The starting design is a 68-residue minibinder that lays its third helix against the bacterial protein YceD (large ribosomal RNA subunit accumulation protein), with the following loop and fourth helix adding to the interface. All structures and binding outcomes described here are computer predictions, not measurements.

Target sequence: MSEKIIPEHIDPFRYAEQSLGLDGTLKIADMQRLSANVLRNDDTVKVHLQFGVDEQRITYLTGHLETTLTLQCQRCMEPFIYEIMSDFVLGIVNTLDEANALPERYEPALASEGNLALRELIEDEIILNLPIIPRHEPEDCKVKLPLADSGWEQGKGENPFHVLKSLKHKRG

Starting binder sequence: NEQYEIAEEAFRVIEKRESEEKVKEIASRLLSAEDRLFLQKIALVVIGSGSIGPLKATKKFLEERRNQ

Predicted structure:
């Protein structure tokens, strides 16, 4: 199996006309925006890309990426391993108007004058797959969630005099 | 509603590729932490690389909030 280098920039329309595929690995350390959002940068990303033109003459890119990241749990503040396996399907367009006209099955990817920044696109996909709020699975986190649902305080209205007392001595 | 309008304002900043700091400032007025961080994540992609990919998904995000 030969290693392949993922180019930084390609002509996606030429790649699609030739039905080209790319397989390779990228280093997290070479991804500035992603590296700033993870705890370790010594991991790699495995990438498989396939270019083509569909029945409606839309130039497309399908991709699969796999990586393992170290994130900080926002509940316990300890590191944890987060695995990403992502499949994505992009419609390659030249203008925003074309992007708005794409069928729903495609997410748009803008090619600037026949140029697609491929490594930035892969970095974007990984960032988009990061959890909004990173956390351990509940059973793996040393900070345990309560089993009780809401634990709602029974709706006793606030004692109004408590509010007045708290306002009286606030340091300004 | 006011929360939708704040999210829409942040999205307009993202569409114009103005700045991630401005998105963070506007989004700070949102009550939902998930919504704040989502918009900041989208800003990191769209403004950071010039990508247009997440704009369609972000419009869906906004439409869902409008109907709440």
């Amino acid at each position: 199996m030969s290693e392949k280098i993922i180019p930084e920039h390609i002509d996606p329309f030429r790649y699609a006309e030739q039905s080209l595929g790319l397989d390779g690995t990228l280093k997290i350390a070479d991804m500035q925006r992603l590296s700033a959002n993870v705890l370790r940068n010594d991991d790699t990303v495995k990438v498989h890309l396939q270019f083509g033109v569909d029945e409606q003459r839309i130039t497309y890119l399908t991709g699969h990426l796999e990586t393992t990241l170290t994130l900080q749990c926002q509940r316990c503040m300890e590191p944890f391993i987060y695995e990403i396996m992502s499949d994505f399907v992009l419609g390659i367009v030249n203008t925003l108007d074309e992007a708005n006209a794409l069928p729903e099955r495609y997410e748009p990817a803008l090619a600037s004058e026949g140029n697609l920044a491929l490594r930035e696109l892969i970095e974007d996909e990984i960032i988009l797959n990061l959890p909004i709020i990173p956390r351990h699975e509940p059973e793996d986190c040393k900070v345990k969630l309560p089993l009780a649902d809401s634990g709602w305080e029974q709706g006793k209205g606030e004692n109004p005099f408590h509010v007045l007392k708290s306002l009286k001595h606030k340091r300004g | 509603n006011e929360q939708y309008e704040i999210a829409e304002e942040a999205f307009r900043v993202i569409e114009k590729r103005e700045s991630e700091e401005k998105v963070k400032e506007i989004a700070s007025r949102l009550l939902s932490a998930e919504d704040r961080l989502f918009l900041q994540k989208i800003a990191l992609v769209v403004i950071g690389s010039g990508s247009i990919g997440p704009l369609k998904a972000t419009k869906k995000f906004l439409e869902e909030r409008r109907n709440q």

Along the binder's third helix, Glu34 rests on target Ile133 and Phe38 on target Ile132. Binder Lys41 hydrogen-bonds to the target backbone at Ile127, Leu128 and Leu130. Further along, binder Leu44, Val45 and Ser49 cover a surface formed by target Arg33, Glu120, Asp124, Ile127 and Leu128. In the binder's loop, Ile52 lies against target Leu96, Pro108 and Leu110. From its fourth helix, Pro54 meets target Leu128 and Lys60 forms a salt bridge with target Glu104.

## Mutant 1: V45N

Q: What happens when V45N puts a polar amide in the binder's third helix?

A: Predicted binding is much weaker, and the starting design remains the running best. Binder Val45 sits against target Asp124, Ile127 and Leu128, while the mutant cannot be placed reliably. Asparagine is similar in size but needs hydrogen-bond partners, which the isoleucine and leucine side chains cannot offer. That mismatch is the likely cost.

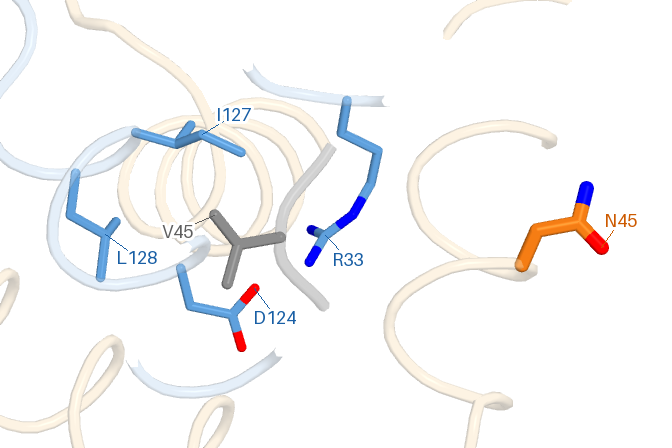
V45N laid onto the earlier design's pose, with the old side chain gray, the new one orange, and target Arg33, Asp124, Ile127 and Leu128 blue. In every panel, a dashed line is a polar contact in that particular model; the text counts only contacts that most of the models share.

## Mutant 2: I52R

Q: How does the binder's loop respond to I52R, which trades a hydrophobic side chain for a long, positive one?

A: Predicted binding is stronger, and this mutant becomes the running best. Where Ile52 lay against target Leu96, Pro108 and Leu110, Arg52 meets target Asp124 and forms a salt bridge with Glu125. The pose shifts: binder Glu34 reaches target Ile132, and binder Gly50 and Lys56 gain hydrogen bonds to target Glu120 and Glu104, respectively. Both the charge pairing and the new seating may contribute.

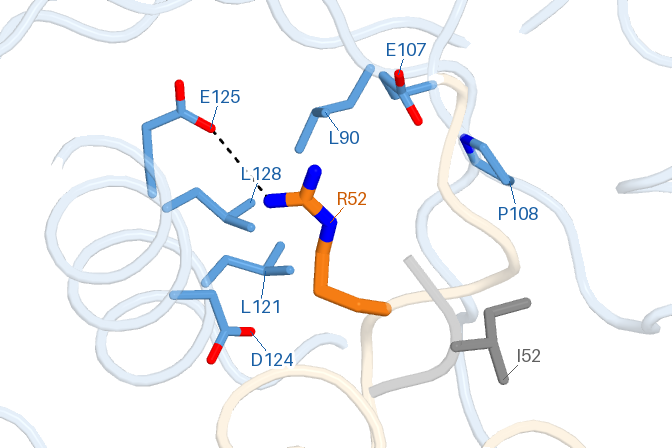
I52R among target residues including Pro108, Asp124 and Glu125.

## Mutant 3: G53R

Q: What does G53R do by adding another arginine next door in the loop?

A: It strengthens predicted binding and joins I52R in the running best. Binder Gly53 offered a backbone hydrogen bond to target Pro108. Arg53 instead lies against target Leu90 and forms salt bridges with Glu107 and Glu125. The binder moves again, giving up the recent hydrogen bonds from its Gly50 and Lys56. A side chain long enough to reach across this surface apparently outweighs those losses.

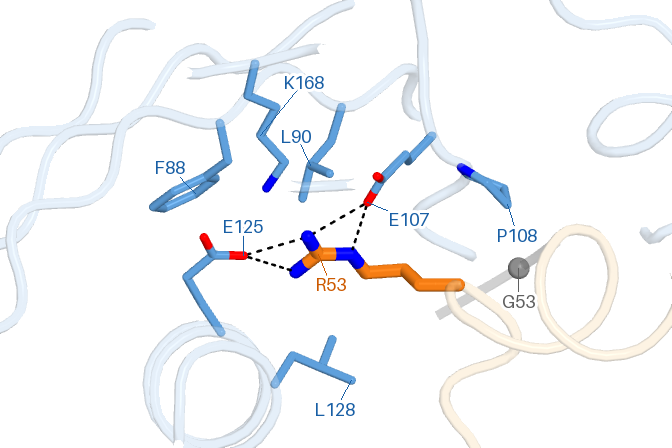
G53R with target Leu90, Glu107, Pro108 and Glu125.

## Mutant 4: F38V

Q: What follows when F38V replaces an aromatic ring in the third helix with a small, branched side chain?

A: The mutant is predicted to bind far more weakly, so Phe38 stays. That binder ring spans target Ile132 and Phe161, whereas valine reaches only Ile132, and the binder adopts a different pose. Being hydrophobic seems insufficient here without the ring's reach.

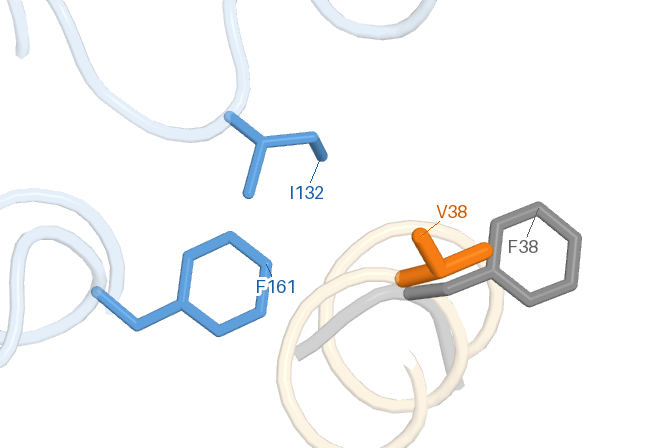
F38V beside target Ile132 and Phe161, with the old binder laid onto the new pose.

## Mutant 5: P54L

Q: How does the design fare with P54L, at the start of the fourth helix?

A: Predicted binding weakens sharply, and the change is dropped. Binder Pro54 only grazes target Leu128, yet with leucine no dependable pose emerges. So light a contact does not explain the loss. Proline restricts the backbone and often suits the start of a helix, so its job may be to shape the binder.

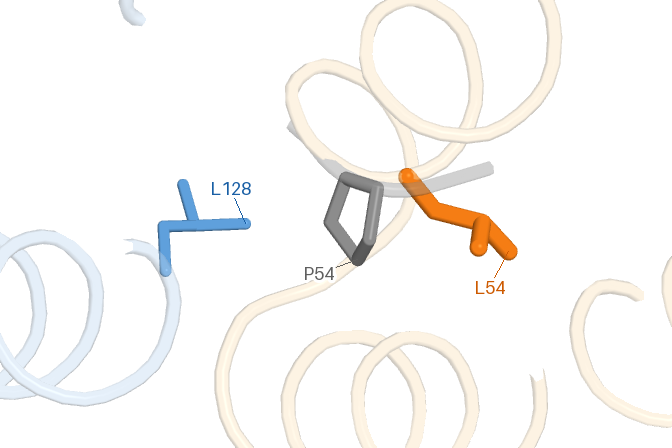
P54L next to target Leu128.

## Mutant 6: K41S

Q: What is the effect of K41S, which puts a short, neutral side chain in the middle of the third helix?

A: Much weaker binding is predicted, and the running best keeps Lys41. This lysine hydrogen-bonds to the target backbone at Ile127, Leu128 and Leu130, while also lying against target Ile132 and Phe161. The serine mutant has no convincing placement. Serine can donate a hydrogen bond too, but is probably too short to reach those backbone carbonyls.

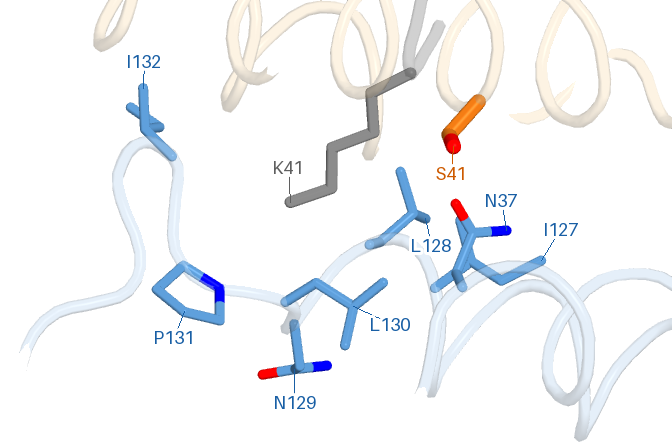
K41S with the target stretch from Ile127 to Ile132.

## Mutant 7: R53A

Q: What comes of trimming a loop arginine to a methyl group with R53A?

A: Predicted binding is weaker, so Arg53 is retained. Its contact with target Leu90 and salt bridges to Glu107 and Glu125 give way to faint touches on target Leu96, Glu107 and Pro108. In the shifted pose, binder Ser51 gains a backbone hydrogen bond with target Leu110, while binder Ser49 leaves target Glu120. The rearrangement seems unable to make up for the missing side chain.

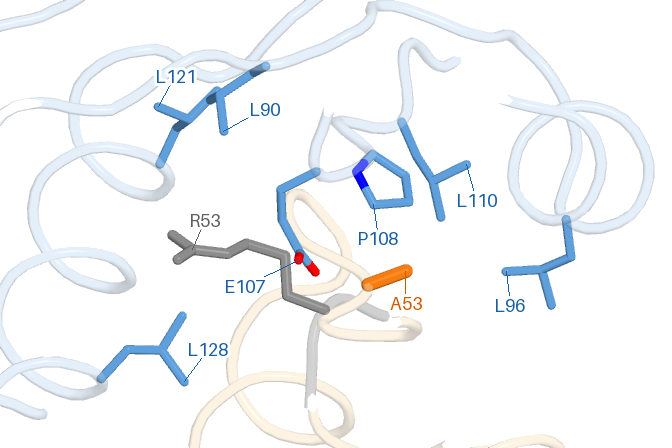
R53A with target Leu90, Leu96, Glu107, Pro108 and Leu110.

## Mutant 8: L44E, G48D and F61M

Q: What happens when L44E and G48D add acids to the third helix, alongside F61M in the fourth?

A: Together they make predicted binding far weaker, and none is kept. Beforehand, binder Leu44 leans on target Arg33 and Ile127, binder Gly48 skims that same arginine, and binder Phe61 has no consistent contact. Afterwards the binder's position is uncertain. Placing a charge against target Ile127 could be costly, but this mutant cannot separate the three changes.

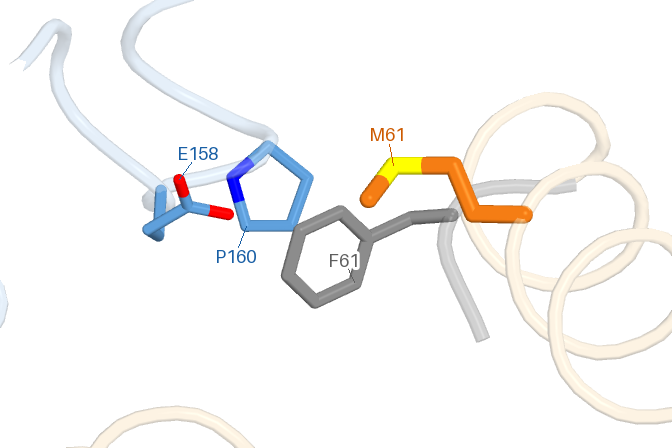
F61M near target Glu158 and Pro160, with the mutant laid onto the earlier design's pose.

## Mutant 9: E34Y

Q: How does E34Y, an aromatic ring in place of an acid early in the third helix, compare with the running best?

A: Its predicted binding is much weaker, and Glu34 stays. The binder's glutamate rests against target Ile132 and Ile133. Those hydrophobic neighbours might seem to invite tyrosine, but the mutant finds no reliable pose. The contacts leave the reason open.

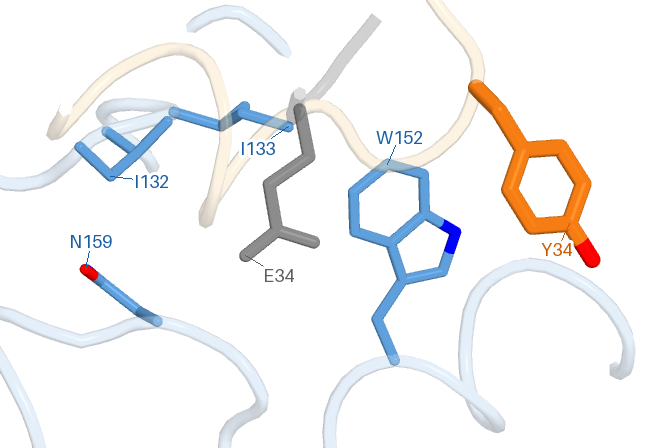
E34Y laid onto the earlier design's pose, near target Ile132, Ile133, Trp152 and Asn159.

## Mutant 10: L37I

Q: What does L37I do by moving a side-chain branch point in the third helix?

A: It weakens predicted binding and is not carried forward. Binder Leu37 brushes target Ile132 and Ile133, while isoleucine settles more fully against Ile132, so the contacts do not account for the result. One possibility is that branching next to the backbone suits this helix less well.

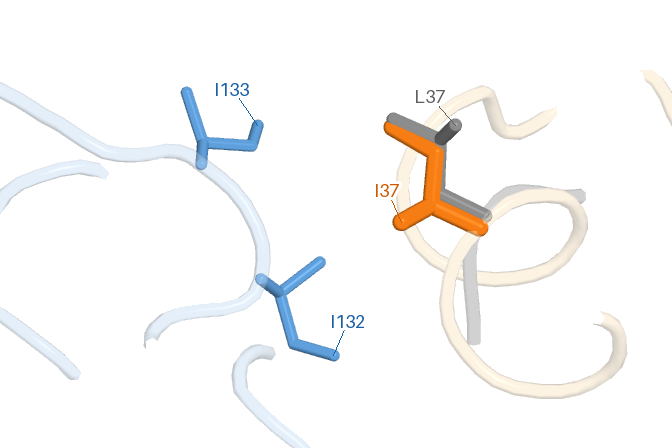
L37I beside target Ile132 and Ile133.

## Mutant 11: R53L

Q: What if R53L removes a charge from the loop but keeps a sizeable side chain?

A: Predicted binding is about the same, and the running best keeps Arg53. Leucine gives up the salt bridges but nestles against target Leu96, Pro108 and Leu110, with a backbone hydrogen bond to Pro108. As the pose shifts, binder Ser51 and Arg52 also gain contacts. Taken with glycine and alanine, this suggests that the position rewards a substantial side chain, whether charged or hydrophobic.

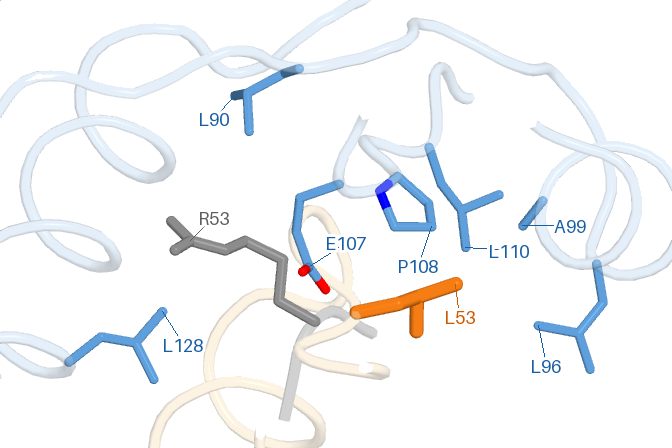
R53L with target Leu90, Leu96, Glu107, Pro108 and Leu110.

## Mutant 12: E34V

Q: How does a compact hydrophobic residue fare early in the third helix, in E34V?

A: Binding is predicted to be far weaker, so the change is discarded. In place of binder Glu34's contacts with target Ile132 and Ile133, there is no trustworthy pose to inspect. Since both a large and a small replacement do poorly, size alone is an unlikely cause. Glutamate's charge or its liking for helices may matter.

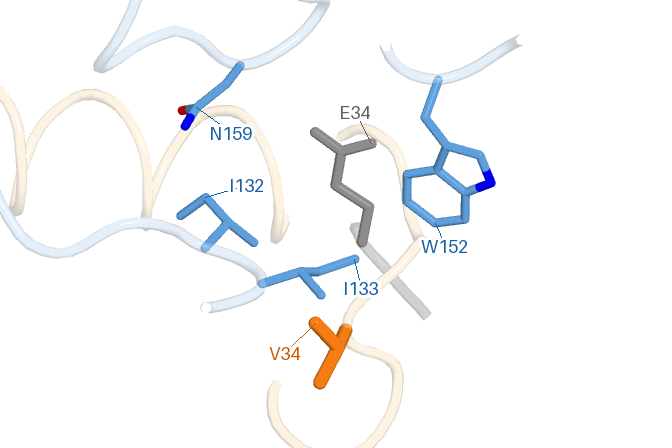
E34V laid onto the earlier design's pose, with target Ile132, Ile133, Trp152 and Asn159.

## Mutant 13: A33E, K41R and F61W

Q: What results from combining A33E and K41R in the third helix with F61W in the fourth?

A: Predicted binding is stronger, and all three changes enter the running best. Binder Arg41 keeps lysine's hydrogen bonds to the target backbone at Ile127 and Leu130, and exchanges Leu128 for Pro131. Binder Glu33 lightly touches target Ile133, where alanine had no regular contact, and binder Trp61, like the phenylalanine before it, has no steady partner on the target.

Elsewhere, binder Lys56 gains a salt bridge with target Glu104, and binder Phe38 leaves target Ile132. Arginine's broad, donor-rich tip plausibly suits a cluster of backbone carbonyls, but no single change can be given the credit.

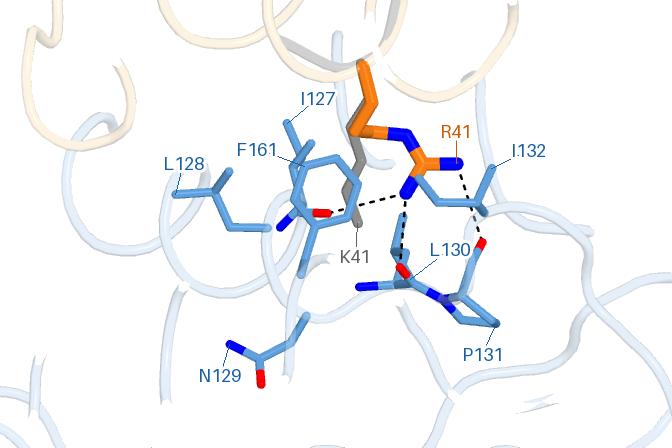
K41R with target Ile127 through Ile132 and Phe161.

## Mutant 14: L37A

Q: What happens when L37A shortens a leucine in the third helix?

A: Predicted binding is essentially unchanged, and Leu37 stays. In the running best this binder leucine rests on target Ile132, while alanine only skims Ile132 and Ile133. Binder Arg53 also comes near the similarly charged target Lys165. Bulk at this position appears dispensable, and since alanine favors helices, the result fits the idea that isoleucine's branching was the earlier problem.

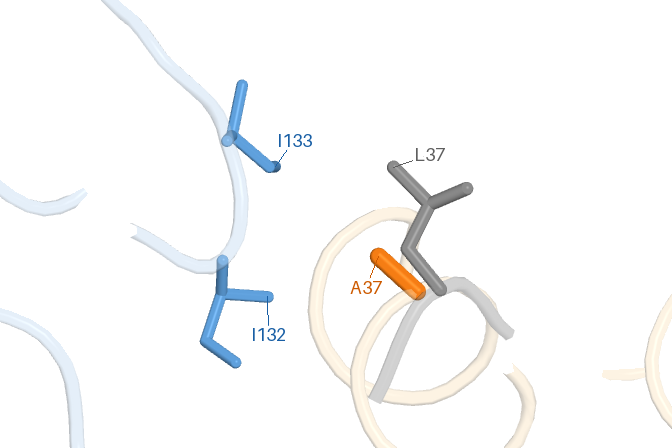
L37A beside target Ile132 and Ile133.

## Mutant 15: K60T

Q: What is the effect of taking a positive charge off the fourth helix with K60T?

A: Predicted binding holds about level, and the running best stays as it is. Binder Lys60 paired with target Glu104 in the starting design, but binder Lys56 now fills that role. Neither lysine nor threonine at position 60 keeps a contact with the target, which probably explains the indifference.

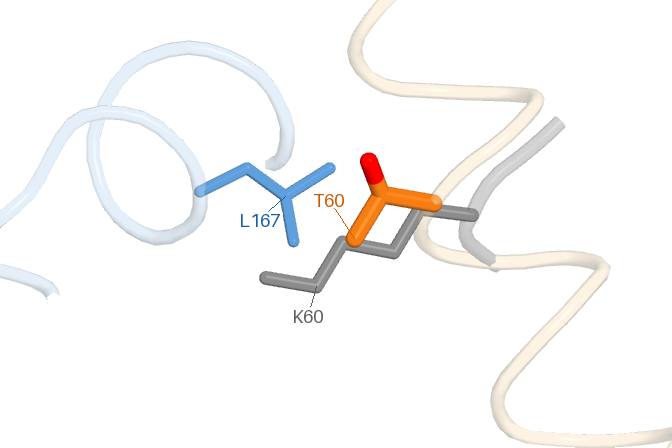
K60T with target Leu167.

## Mutant 16: A57T

Q: How does the fourth helix take a slightly larger, polar residue, in A57T?

A: There is little difference in predicted binding, and the change is not adopted. Binder Ala57 touches target Leu164, whereas threonine meets target Phe161, and binder Trp61 picks up target Pro160. This looks like an even trade of contacts.

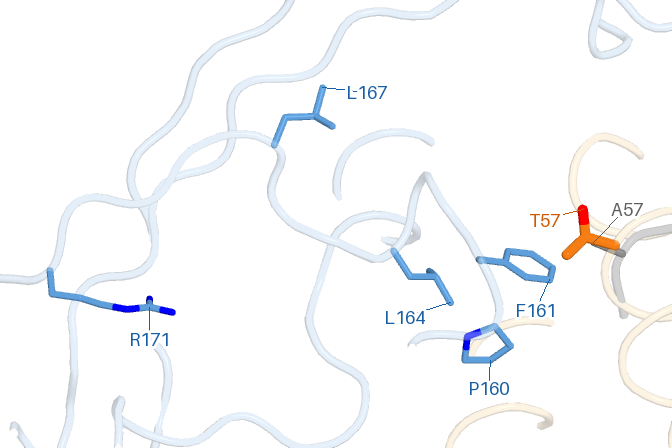
A57T near target Pro160, Phe161 and Leu164.

## Mutant 17: V45G, G48N and K56Y

Q: What do V45G and G48N in the third helix do together with K56Y in the fourth?

A: They leave predicted binding much weaker, and all are dropped. In the running best, binder Val45 covers target Asp124, Ile127 and Leu128, binder Gly48 grazes target Arg33, and binder Lys56 pairs with target Glu104. The mutant has no well-defined pose. Losing the valine is a reasonable suspect given V45N, though the other changes may share the blame.

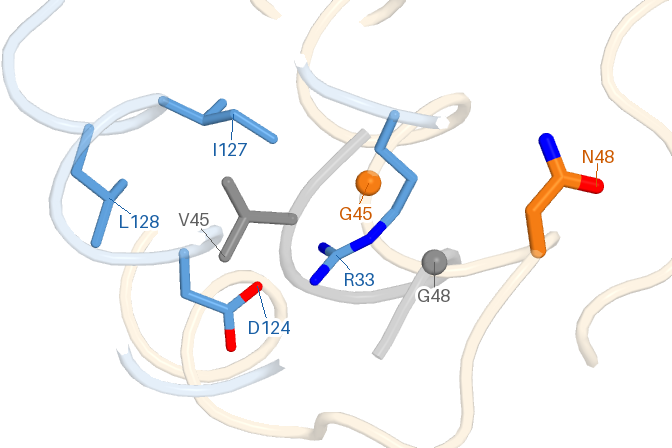
V45G and G48N with target Arg33, Asp124, Ile127 and Leu128.

## Mutant 18: G48D

Q: What does G48D, an added acid in the third helix, do on its own?

A: Weaker binding is predicted, so Gly48 remains. Where glycine hardly reached target Arg33, binder Asp48 presses against it and forms a salt bridge, and binder Trp61 gains contact with target Pro160. However, the aspartate also lies close to target Glu120. Repulsion there, plus the cost of stripping water from a charge, may outweigh the new pairing.

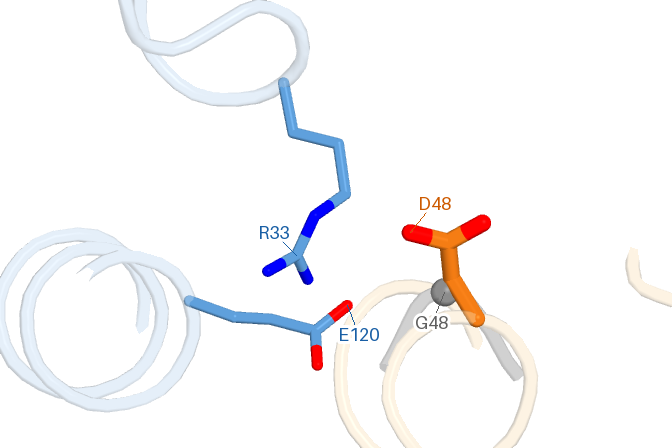
G48D with target Arg33 and Glu120.

## Mutant 19: A57F

Q: What follows when A57F puts an aromatic ring on the fourth helix?

A: Predicted binding becomes far weaker, and Ala57 is kept. The alanine's contact with target Leu164 is replaced by glancing ones with target Glu107 and Leu128. The pose shifts, separating binder Ser49 from target Glu120 and binder Lys56 from target Glu104. The site seems to have room for threonine but not for a ring.

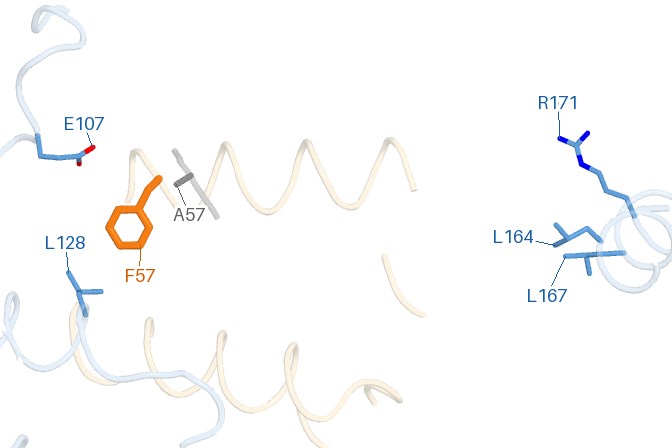
A57F with target Glu107, Leu128 and Leu164.

## The resulting design

The best design overall is mutant 13, which carries A33E, K41R, I52R, G53R and F61W. Its predicted binding is much stronger than that of the starting design, and its interface is modelled with confidence.

Final binder sequence: NEQYEIAEEAFRVIEKRESEEKVKEIASRLLSEEDRLFLQRIALVVIGSGSRRPLKATKKWLEERRNQ

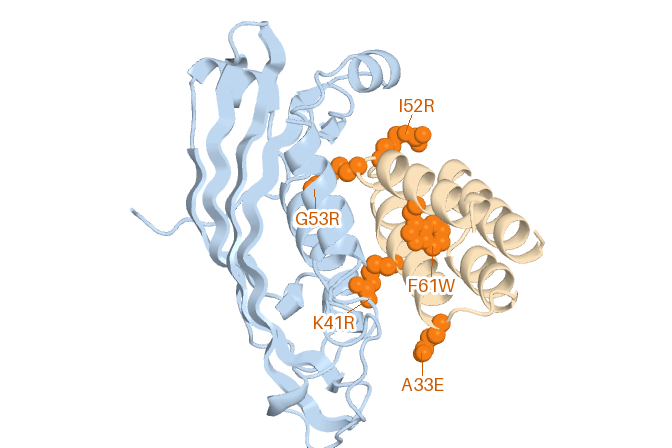
The whole final complex, with the target pale blue, the binder pale orange and the side chains that differ from the start as orange spheres.

## What YceD wants from a binder

The predictions favor an interface carried by the binder's third helix. Position 41 does best with a long, positive hydrogen-bond donor that reaches the target backbone between Ile127 and Pro131. Position 45 suits a hydrophobic residue such as valine against target Ile127 and Leu128, and position 38 a large ring that reaches target Phe161. Binder Glu34 is also favored, for reasons its contacts do not reveal. Binder Leu44 and Ser49 hold their places in the final interface, though neither was changed alone.

In the loop, the predictions favor arginine at position 52 and a substantial side chain, arginine or leucine, at 53. Their partners can vary: in the final design binder Arg52 lies against target Leu96 and Leu110, while binder Arg53 holds the salt bridge to target Glu125. In the fourth helix, proline is preferred at 54 and a small residue at 57, with binder Lys56 pairing with target Glu104.

Alanine at binder position 37 and threonine at 60 are tolerated. The predictions argue against shrinking binder positions 38, 41 or 53 to small side chains, making 45 polar, or replacing Glu34 or Pro54. They also disfavor isoleucine at 37, aspartate at 48 and a bulky ring at 57.